# Interface mutations in a minibinder against a hydrogenase maturation protease

The target is a hydrogenase maturation protease from Cyanophyceae.

Target sequence: MNNFKILLIGYGNTLRNDDGVGVRIAEIIAEENLPNVQVIATHQLTPELAADIADASLVIFVDAVLSNQTDIRIEKLAAVTEWNNFGHAESPASLLALTQAIYQQTPRTWGIFIPAINCEFGEELSTITQKGLTKAIKAIKKIITSENLTEYQKQDFDNLPADNFQE

Starting binder sequence: MLTKEEWIELAKRLLEMFELWTENEPEAAKKMPEKYNEVRKKYKADQPITEEDAKEVVRVHSKVFPRLAKKAIEFIKENR

In silico complex, binder last:
Amino acid sequence: MNNFKILLIGYGNTLRNDDGVGVRIAEIIAEENLPNVQVIATHQLTPELAADIADASLVIFVDAVLSNQTDIRIEKLAAVTEWNNFGHAESPASLLALTQAIYQQTPRTWGIFIPAINCEFGEELSTITQKGLTKAIKAIKKIITSENLTEYQKQDFDNLPADNFQE
Amino acid sequence: MLTKEEWIELAKRLLEMFELWTENEPEAAKKMPEKYNEVRKKYKADQPITEEDAKEVVRVHSKVFPRLAKKAIEFIKENR
């Protein structure tokens, strides 16, 4: 019996051009109906998601980041142990901190951040963000495939370097 | 059924969640019921929280964040 659950959370505002890319990626992944993968697409992160995170073995956050670089950024995330006012309640790190505070659970977590250059009102992705979307989907599938090929409960998370998922 | 101590523990965890969340969204406190905010102020002032206070906190969170609250109750019971 396989109880390993991967939670993909794509978030952002699809009415703000590139800022919607996380949601669009989540919707694309959801349509593939991958086994052991739960997908949540949402306008913004909410405290309610801590309940879903607490049940996951692996979490992947997908969001836009303002950047003129063409490459995506893939990061291993941890709960913030020091809260500062420059962090946002709608950030993955703060949500991981909530999950730890309430449920004493901190699943292994990846953040995938897609470059965004235009977050004005609109529903179109810039060329840079479209290229990032394609790279992010490939990275997500590599992460998911790697986790599904072997038992990852009690895995050494540090042996899965983020650079392996870049192209 | 939760014990008095479990009600208070659960409420403190939910109040901590709210404090973490509102550090980045201060308008959220204005949307909460008056009784909830009175308990939150007691919590921030390190004043004792009664069982009645705790039940108000859980009632509010169960309405606003029902899945989070349900799982928090299950977590408390599982760690007896």
């Amino acid at each position: 019996m396989n109880n390993f659950k991967i939670l993909l959370i794509g978030y952002g505002n699809t009415l703000r051009n590139d800022d919607g890319v996380g949601v669009r990626i989540a919707e694309i992944i959801a349509e593939e109906n991958l086994p052991n993968v739960q997908v949540i697409a949402t306008h913004q992160l909410t405290p309610e998601l801590a309940a879903d995170i607490a049940d996951a073995s692996l979490v992947i956050f997908v969001d836009a980041v303002l950047s003129n670089q063409t490459d995506i950024r893939i990061e291993k995330l941890a709960a913030v142990t020091e809260w500062n006012n420059f962090g946002h309640a709608e950030s993955p790190a703060s949500l991981l901190a909530l999950t730890q505070a309430i449920y004493q659970q901190t699943p292994r977590t990846w953040g995938i951040f897609i470059p965004a250059i235009n977050c004005e009102f609109g529903e179109e992705l810039s060329t840079i963000t479209q290229k990032g979307l394609t790279k992010a989907i490939k990275a997500i599938k590599k992460i998911i495939t790697s986790e599904n090929l072997t038992e990852y409960q009690k895995q050494d998370f540090d042996n899965l370097p983020a650079d392996n998922f870049q192209e | 059924m939760l014990t008095k101590e479990e009600w208070i523990e659960l409420a403190k965890r939910l109040l901590e969640m709210f404090e973490l969340w509102t550090e980045n969204e201060p308008e959220a406190a204005k949307k909460m019921p008056e009784k909830y905010n009175e308990v939150r102020k007691k919590y921030k002032a390190d004043q004792p929280i009664t069982e009645e206070d705790a039940k108000e906190v859980v009632r509010v969170h169960s309405k606003v964040f029902p899945r989070l609250a349900k799982k928090a109750i299950e977590f408390i019971k599982e760690n007896r």

All structures and binding outcomes described here are computational predictions, and none has been measured.

## 1. Position 72

If the binder is mutated from A to V at position 72, the predicted verdict is a large impairment of binding. A72, on helix 5, only grazes target I102 and Y103, and the valine variant cannot be placed reliably on the target. There may be too little room for a branched side chain. The starting design remains the incumbent, the best so far and the parent of the next variant.

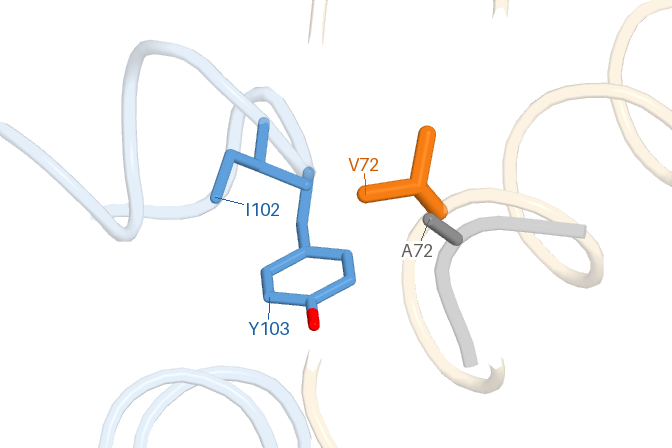
A to V at position 72, overlaid on the earlier pose, with the old side chain gray, the new one orange and target I102 and Y103 blue. Only one of the repeated predictions is pictured each time, with dashes for its possible hydrogen bonds; some don't hold up in repeat predictions, and the text doesn't count them.

## 2. Position 23

Computationally, the binder carrying E to K at position 23 binds far more favorably than the incumbent. On helix 1, glutamate scarcely reaches target W83, whereas lysine lies against it and hydrogen bonds to the backbone of target T81. Binder R13 and N24 gain hydrogen bonds to target Q104 and W83, respectively, although binder M17 and W21 lose some packing. A long, positive side chain plausibly suits the aromatic ring and the neighboring acidic target residue E82. This variant becomes the incumbent.

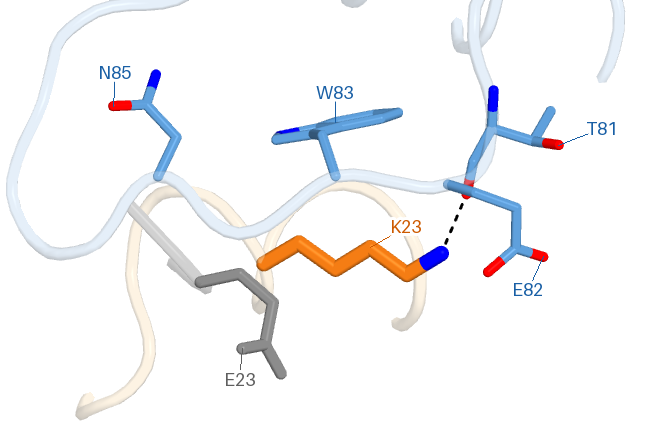
E to K at position 23, with target T81, E82, W83 and N85.

## 3. Positions 20, 21 and 25

Combining L to I at position 20, W to Y at position 21 and E to N at position 25 likely favors complex formation, according to the prediction. I20 keeps the packing against target A97 and L98 but gives up T81 and W83, while Y21 still meets target P47. N25 gains a hydrogen bond to target E90, which the former glutamate may have repelled. Binder L68 packs more widely, while K23 and N24 lose hydrogen bonds. No single mutation can be credited, and all three pass into the new incumbent.

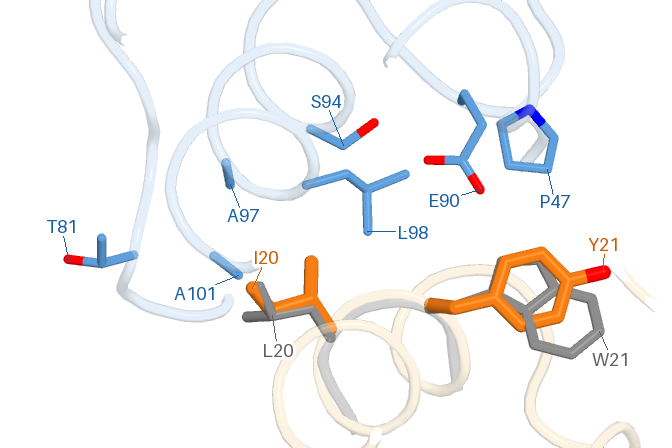
L to I at position 20 and W to Y at position 21, with target residues including P47, A97 and L98.

## 4. Positions 67, 68 and 71

Once R to Y at position 67, L to M at position 68 and K to L at position 71 are introduced, the modelled interaction weakens greatly, leaving no dependable pose. In the incumbent, R67 and K71 form salt bridges with target D52 and D55, and L68 nestles between target helices. Removing both positive charges is a plausible cause, although the methionine may also contribute.

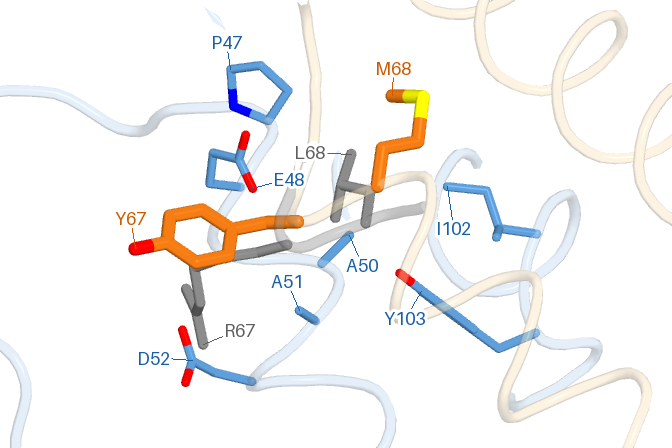
R to Y at position 67 and L to M at position 68, overlaid on the earlier pose near target E48, D52 and Y103.

## 5. Positions 13, 23 and 75

In comparison to the incumbent, the binder carrying R to K at position 13, K to L at position 23 and F to I at position 75 shows a predicted loss of affinity. K13 lacks arginine's hydrogen bonds to target Q104 and the I102 backbone, and L23 no longer holds target W83. I75 merely brushes target I102, whereas phenylalanine rests against Y103 and Q105. The whole binder shifts, further obscuring each mutation's share.

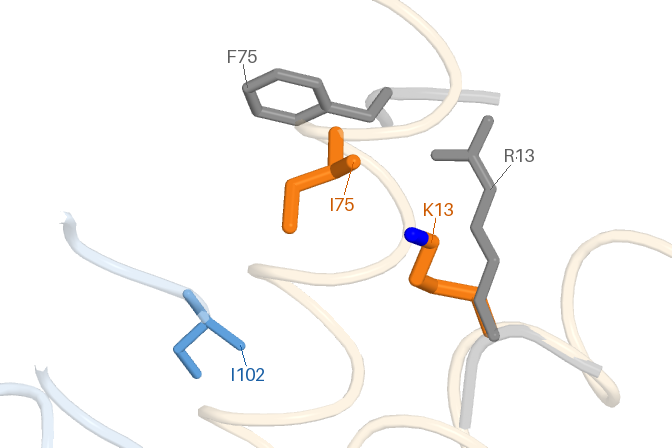
R to K at position 13 and F to I at position 75 near target I102, with the old binder overlaid on the new pose.

## 6. Position 71

The mutation K to W at position 71 is annotated, by prediction, as probably giving a far worse binder. No credible complex emerges. Lysine lays its aliphatic stem along target A51, A54 and Y103 and pairs its charge with D55. Tryptophan cannot form that salt bridge and may be too broad for the site.

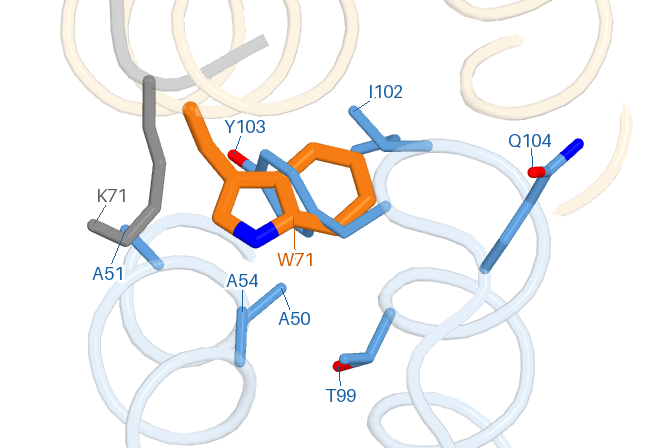
K to W at position 71, overlaid on the earlier pose near target A51, A54 and Y103.

## 7. Positions 20, 23 and 64

If I to E at position 20, K to E at position 23 and V to M at position 64 are introduced, the expected result is severe impairment. The binder's placement becomes uncertain. A carboxylate is presumably costly where I20 meets the nonpolar target residues A97 and L98. Its effect cannot be separated from replacing K23 at target W83, or V64 at the fringe of target E48.

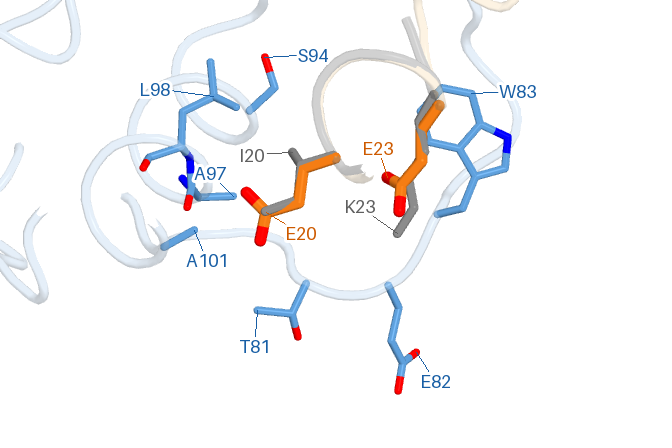
I to E at position 20 and K to E at position 23, overlaid on the earlier pose near target W83, A97 and L98.

## 8. Position 23

Computationally, the binder carrying K to H at position 23 binds less favorably than the incumbent. Histidine still rests against target W83, and the only lost contact is between binder K71 and target A54. The contacts explain little, though histidine's shorter reach and mostly neutral state may matter.

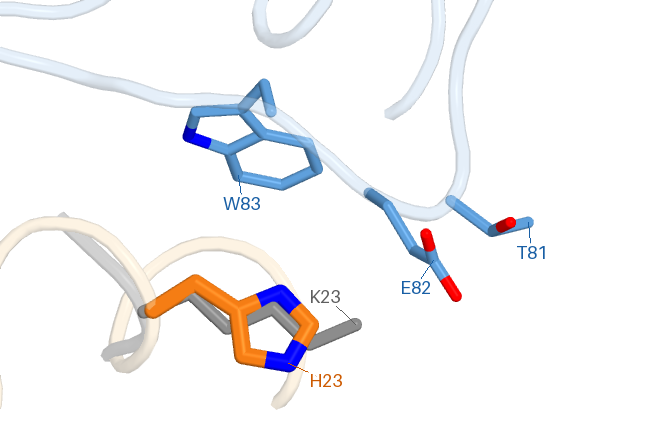
K to H at position 23, with target T81, E82 and W83.

## 9. Position 13

Mutating R to Q at position 13 is predicted to disfavor complex formation strongly, and no pose can be trusted. Arginine lies against target I102 and Q104, hydrogen bonding to Q104 and to the I102 backbone. Glutamine can also donate hydrogen bonds, but it is uncharged and may fall short of these partners.

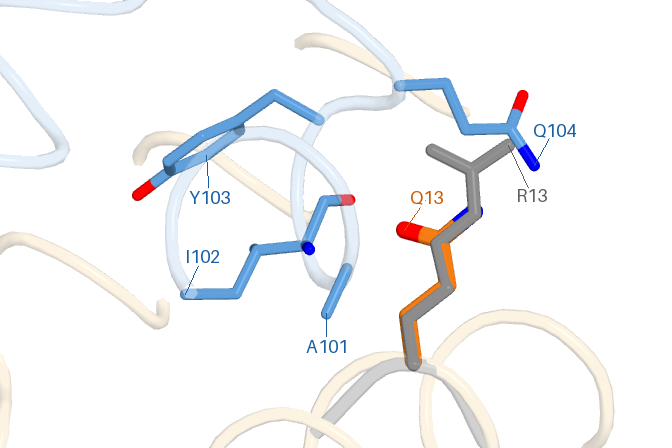
R to Q at position 13, overlaid on the earlier pose near target I102 and Q104.

## 10. Positions 21, 23 and 68

Once Y to L at position 21, K to I at position 23 and L to D at position 68 are introduced, the computed interaction weakens sharply and its geometry is unresolved. Y21 and K23 ordinarily meet target P47 and W83, while L68 sits among target P47, E48, A50, A51, I102 and Y103. Aspartate in this largely nonpolar site, beside an acid, is a likely but unisolated liability.

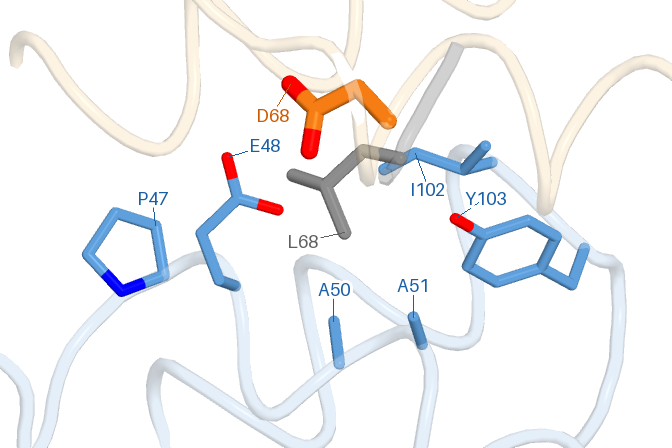
L to D at position 68, overlaid on the earlier pose near target P47, E48, I102 and Y103.

## 11. Positions 17, 20 and 24

Relative to the incumbent, the binder carrying M to F at position 17, I to K at position 20 and N to S at position 24 shows a large loss of predicted affinity, with no reliable pose. The mutations affect packing against target I102, packing against A97 and L98, and hydrogen bonds to E90 and S94, respectively. Charge at binder position 20 is again suspect, though never tested alone.

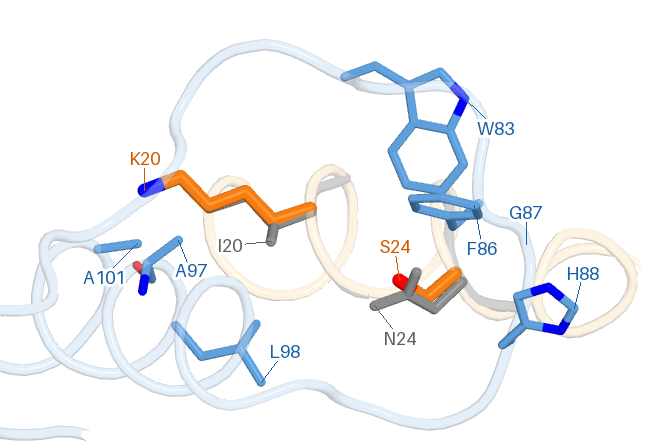
I to K at position 20 and N to S at position 24, overlaid on the earlier pose near target W83, A97 and L98.

## 12. Positions 16, 20 and 23

The variant with E to F at position 16, I to L at position 20 and K to W at position 23 is modelled as probably a far worse binder. It finds no convincing placement. Since earlier designs accommodate L20, suspicion falls on the bulky rings replacing E16 beside target A101 and K23 beside target W83.

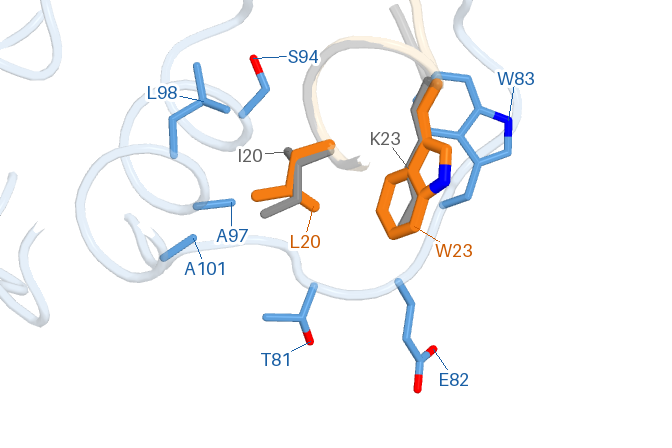
I to L at position 20 and K to W at position 23, overlaid on the earlier pose near target W83, L98 and A101.

## 13. Positions 23, 68 and 75

If K to E at position 23, L to V at position 68 and F to R at position 75 are introduced, the predicted verdict is essentially no change. E23 loses the packing against target W83, and V68 covers less than leucine, though it keeps target E48 and I102. R75 trades aromatic packing for a salt bridge with target D55 and a hydrogen bond to the A54 backbone. These gains may offset the losses, and the incumbent is retained.

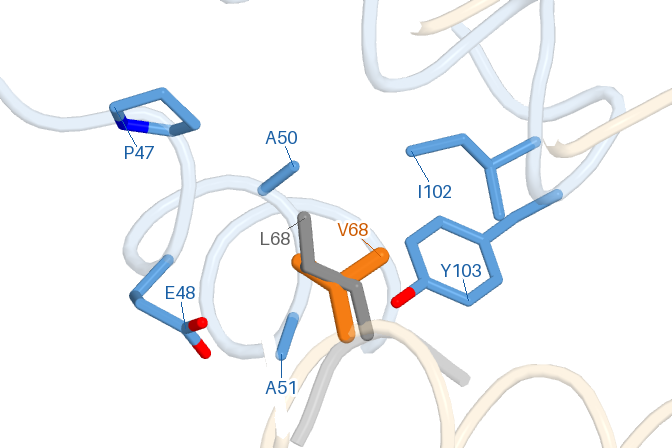
L to V at position 68, with target residues including E48, I102 and Y103.

## 14. Position 65

Computationally, the binder carrying F to K at position 65 binds far less favorably than the incumbent and has no well-defined pose. F65 reaches from a binder loop to target P47. Aromatic rings pair well with proline, and a flexible, charged lysine is probably a poor substitute, even with target E48 nearby.

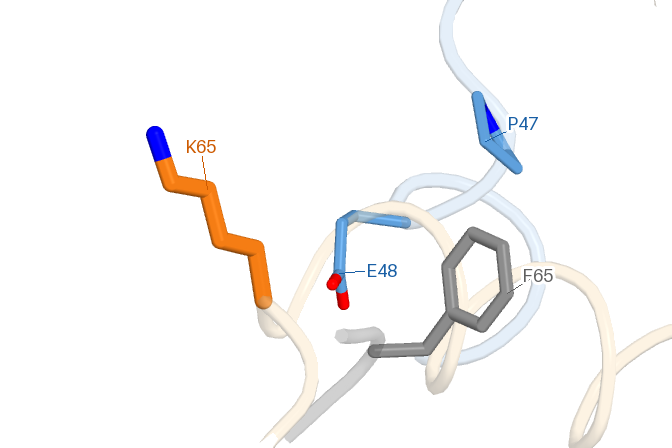
F to K at position 65, overlaid on the earlier pose near target P47 and E48.

## 15. Position 24

Mutating N to W at position 24 likely disfavors formation of the modelled complex. Asparagine hydrogen bonds to target E90 and S94. Tryptophan bonds to target S94 and the A89 backbone and packs widely, including against L45, P47 and L98. However, neither it nor binder N25 now hydrogen bonds to target E90. The added packing apparently fails to compensate, so a broader contact need not be a better one.

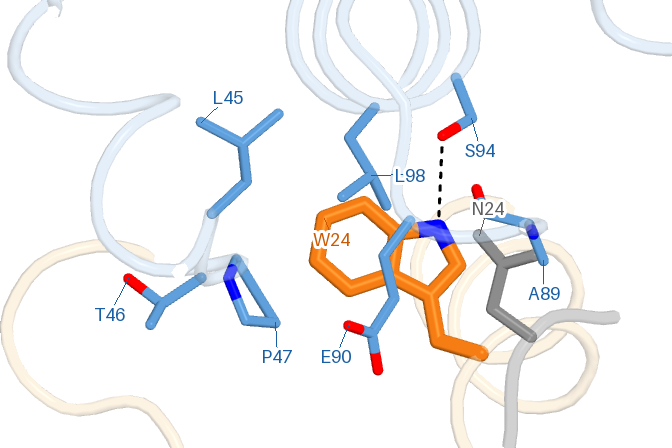
N to W at position 24, with target residues including P47, A89, E90 and S94.

## 16. Position 13

Once R to E at position 13 is introduced, the predicted interaction weakens drastically, and the binder cannot be positioned with confidence. Glutamate reverses the charge and cannot donate arginine's hydrogen bond to the target I102 backbone. Together with the glutamine and lysine variants, this suggests a need for arginine's reach and guanidinium group.

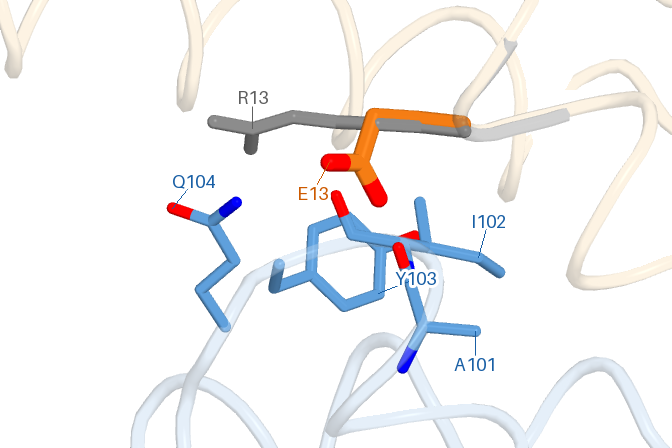
R to E at position 13, overlaid on the earlier pose near target I102 and Q104.

## 17. Positions 21, 24 and 75

In comparison to the incumbent, the binder carrying Y to W at position 21, N to S at position 24 and F to N at position 75 shows lower computed affinity. W21 keeps target P47, but S24 retains target E90 without S94, and N75 retains target Y103 without Q105. Binder R13, N25 and R67 also lose hydrogen bonds, suggesting an accumulation of small losses.

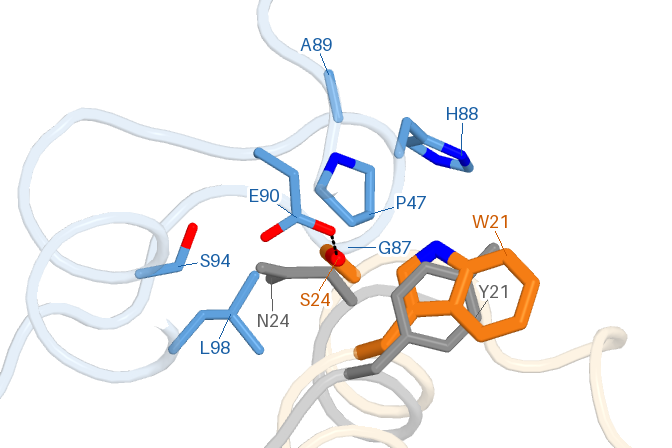
Y to W at position 21 and N to S at position 24, with target residues including P47, E90 and S94.

## 18. Positions 16, 21 and 72

The variant with E to L at position 16, Y to F at position 21 and A to S at position 72 is, by prediction, probably a far worse binder. The original residues lie at target A101, at P47, and near I102 and Y103, respectively. Without a trustworthy new pose, the contacts do not identify the cause.

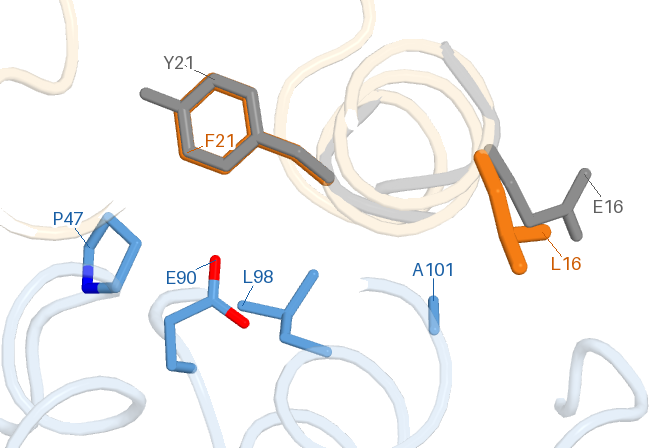
E to L at position 16 and Y to F at position 21, overlaid on the earlier pose near target P47 and A101.

## The final design and the target's preferences

The best design overall is variant 3, which is predicted to bind far better than the start. It carries L to I at position 20, W to Y at position 21, E to K at position 23 and E to N at position 25.

Final binder sequence: MLTKEEWIELAKRLLEMFEIYTKNNPEAAKKMPEKYNEVRKKYKADQPITEEDAKEVVRVHSKVFPRLAKKAIEFIKENR

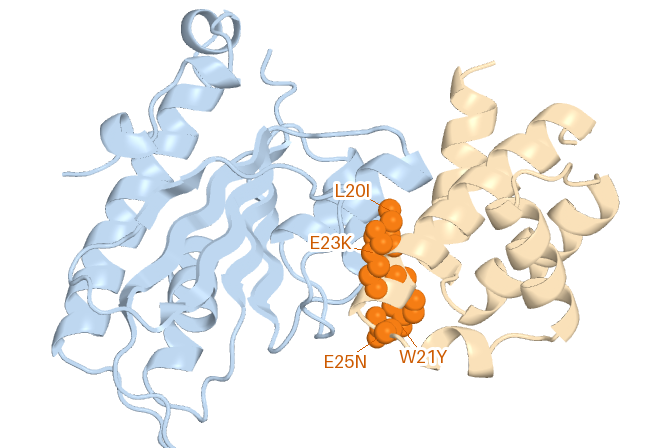
The final complex, with the target pale blue, the binder pale orange and side chains that differ from the start as orange spheres.

Along binder helix 1, the predictions favor arginine at position 13 for target I102 and Q104, and lysine at position 23 for target W83, although changes elsewhere may compensate for losing the lysine. They also favor nonpolar M17 and I20 against target I102, A97 and L98, with Y21 on target P47 and polar N24 and N25 at target E90. Of this last group, only position 24 is tested alone.

Further along the binder, the predictions favor aromatic F65 on target P47, an aliphatic residue at position 68, and positive R67 and K71 facing target D52 and D55. Position 72 is best kept as a small alanine, while position 75 suits phenylalanine or possibly arginine. The predictions argue against replacing R13, enlarging positions 24, 71 or 72, and placing charge at position 65 or, less certainly, at positions 20 and 68.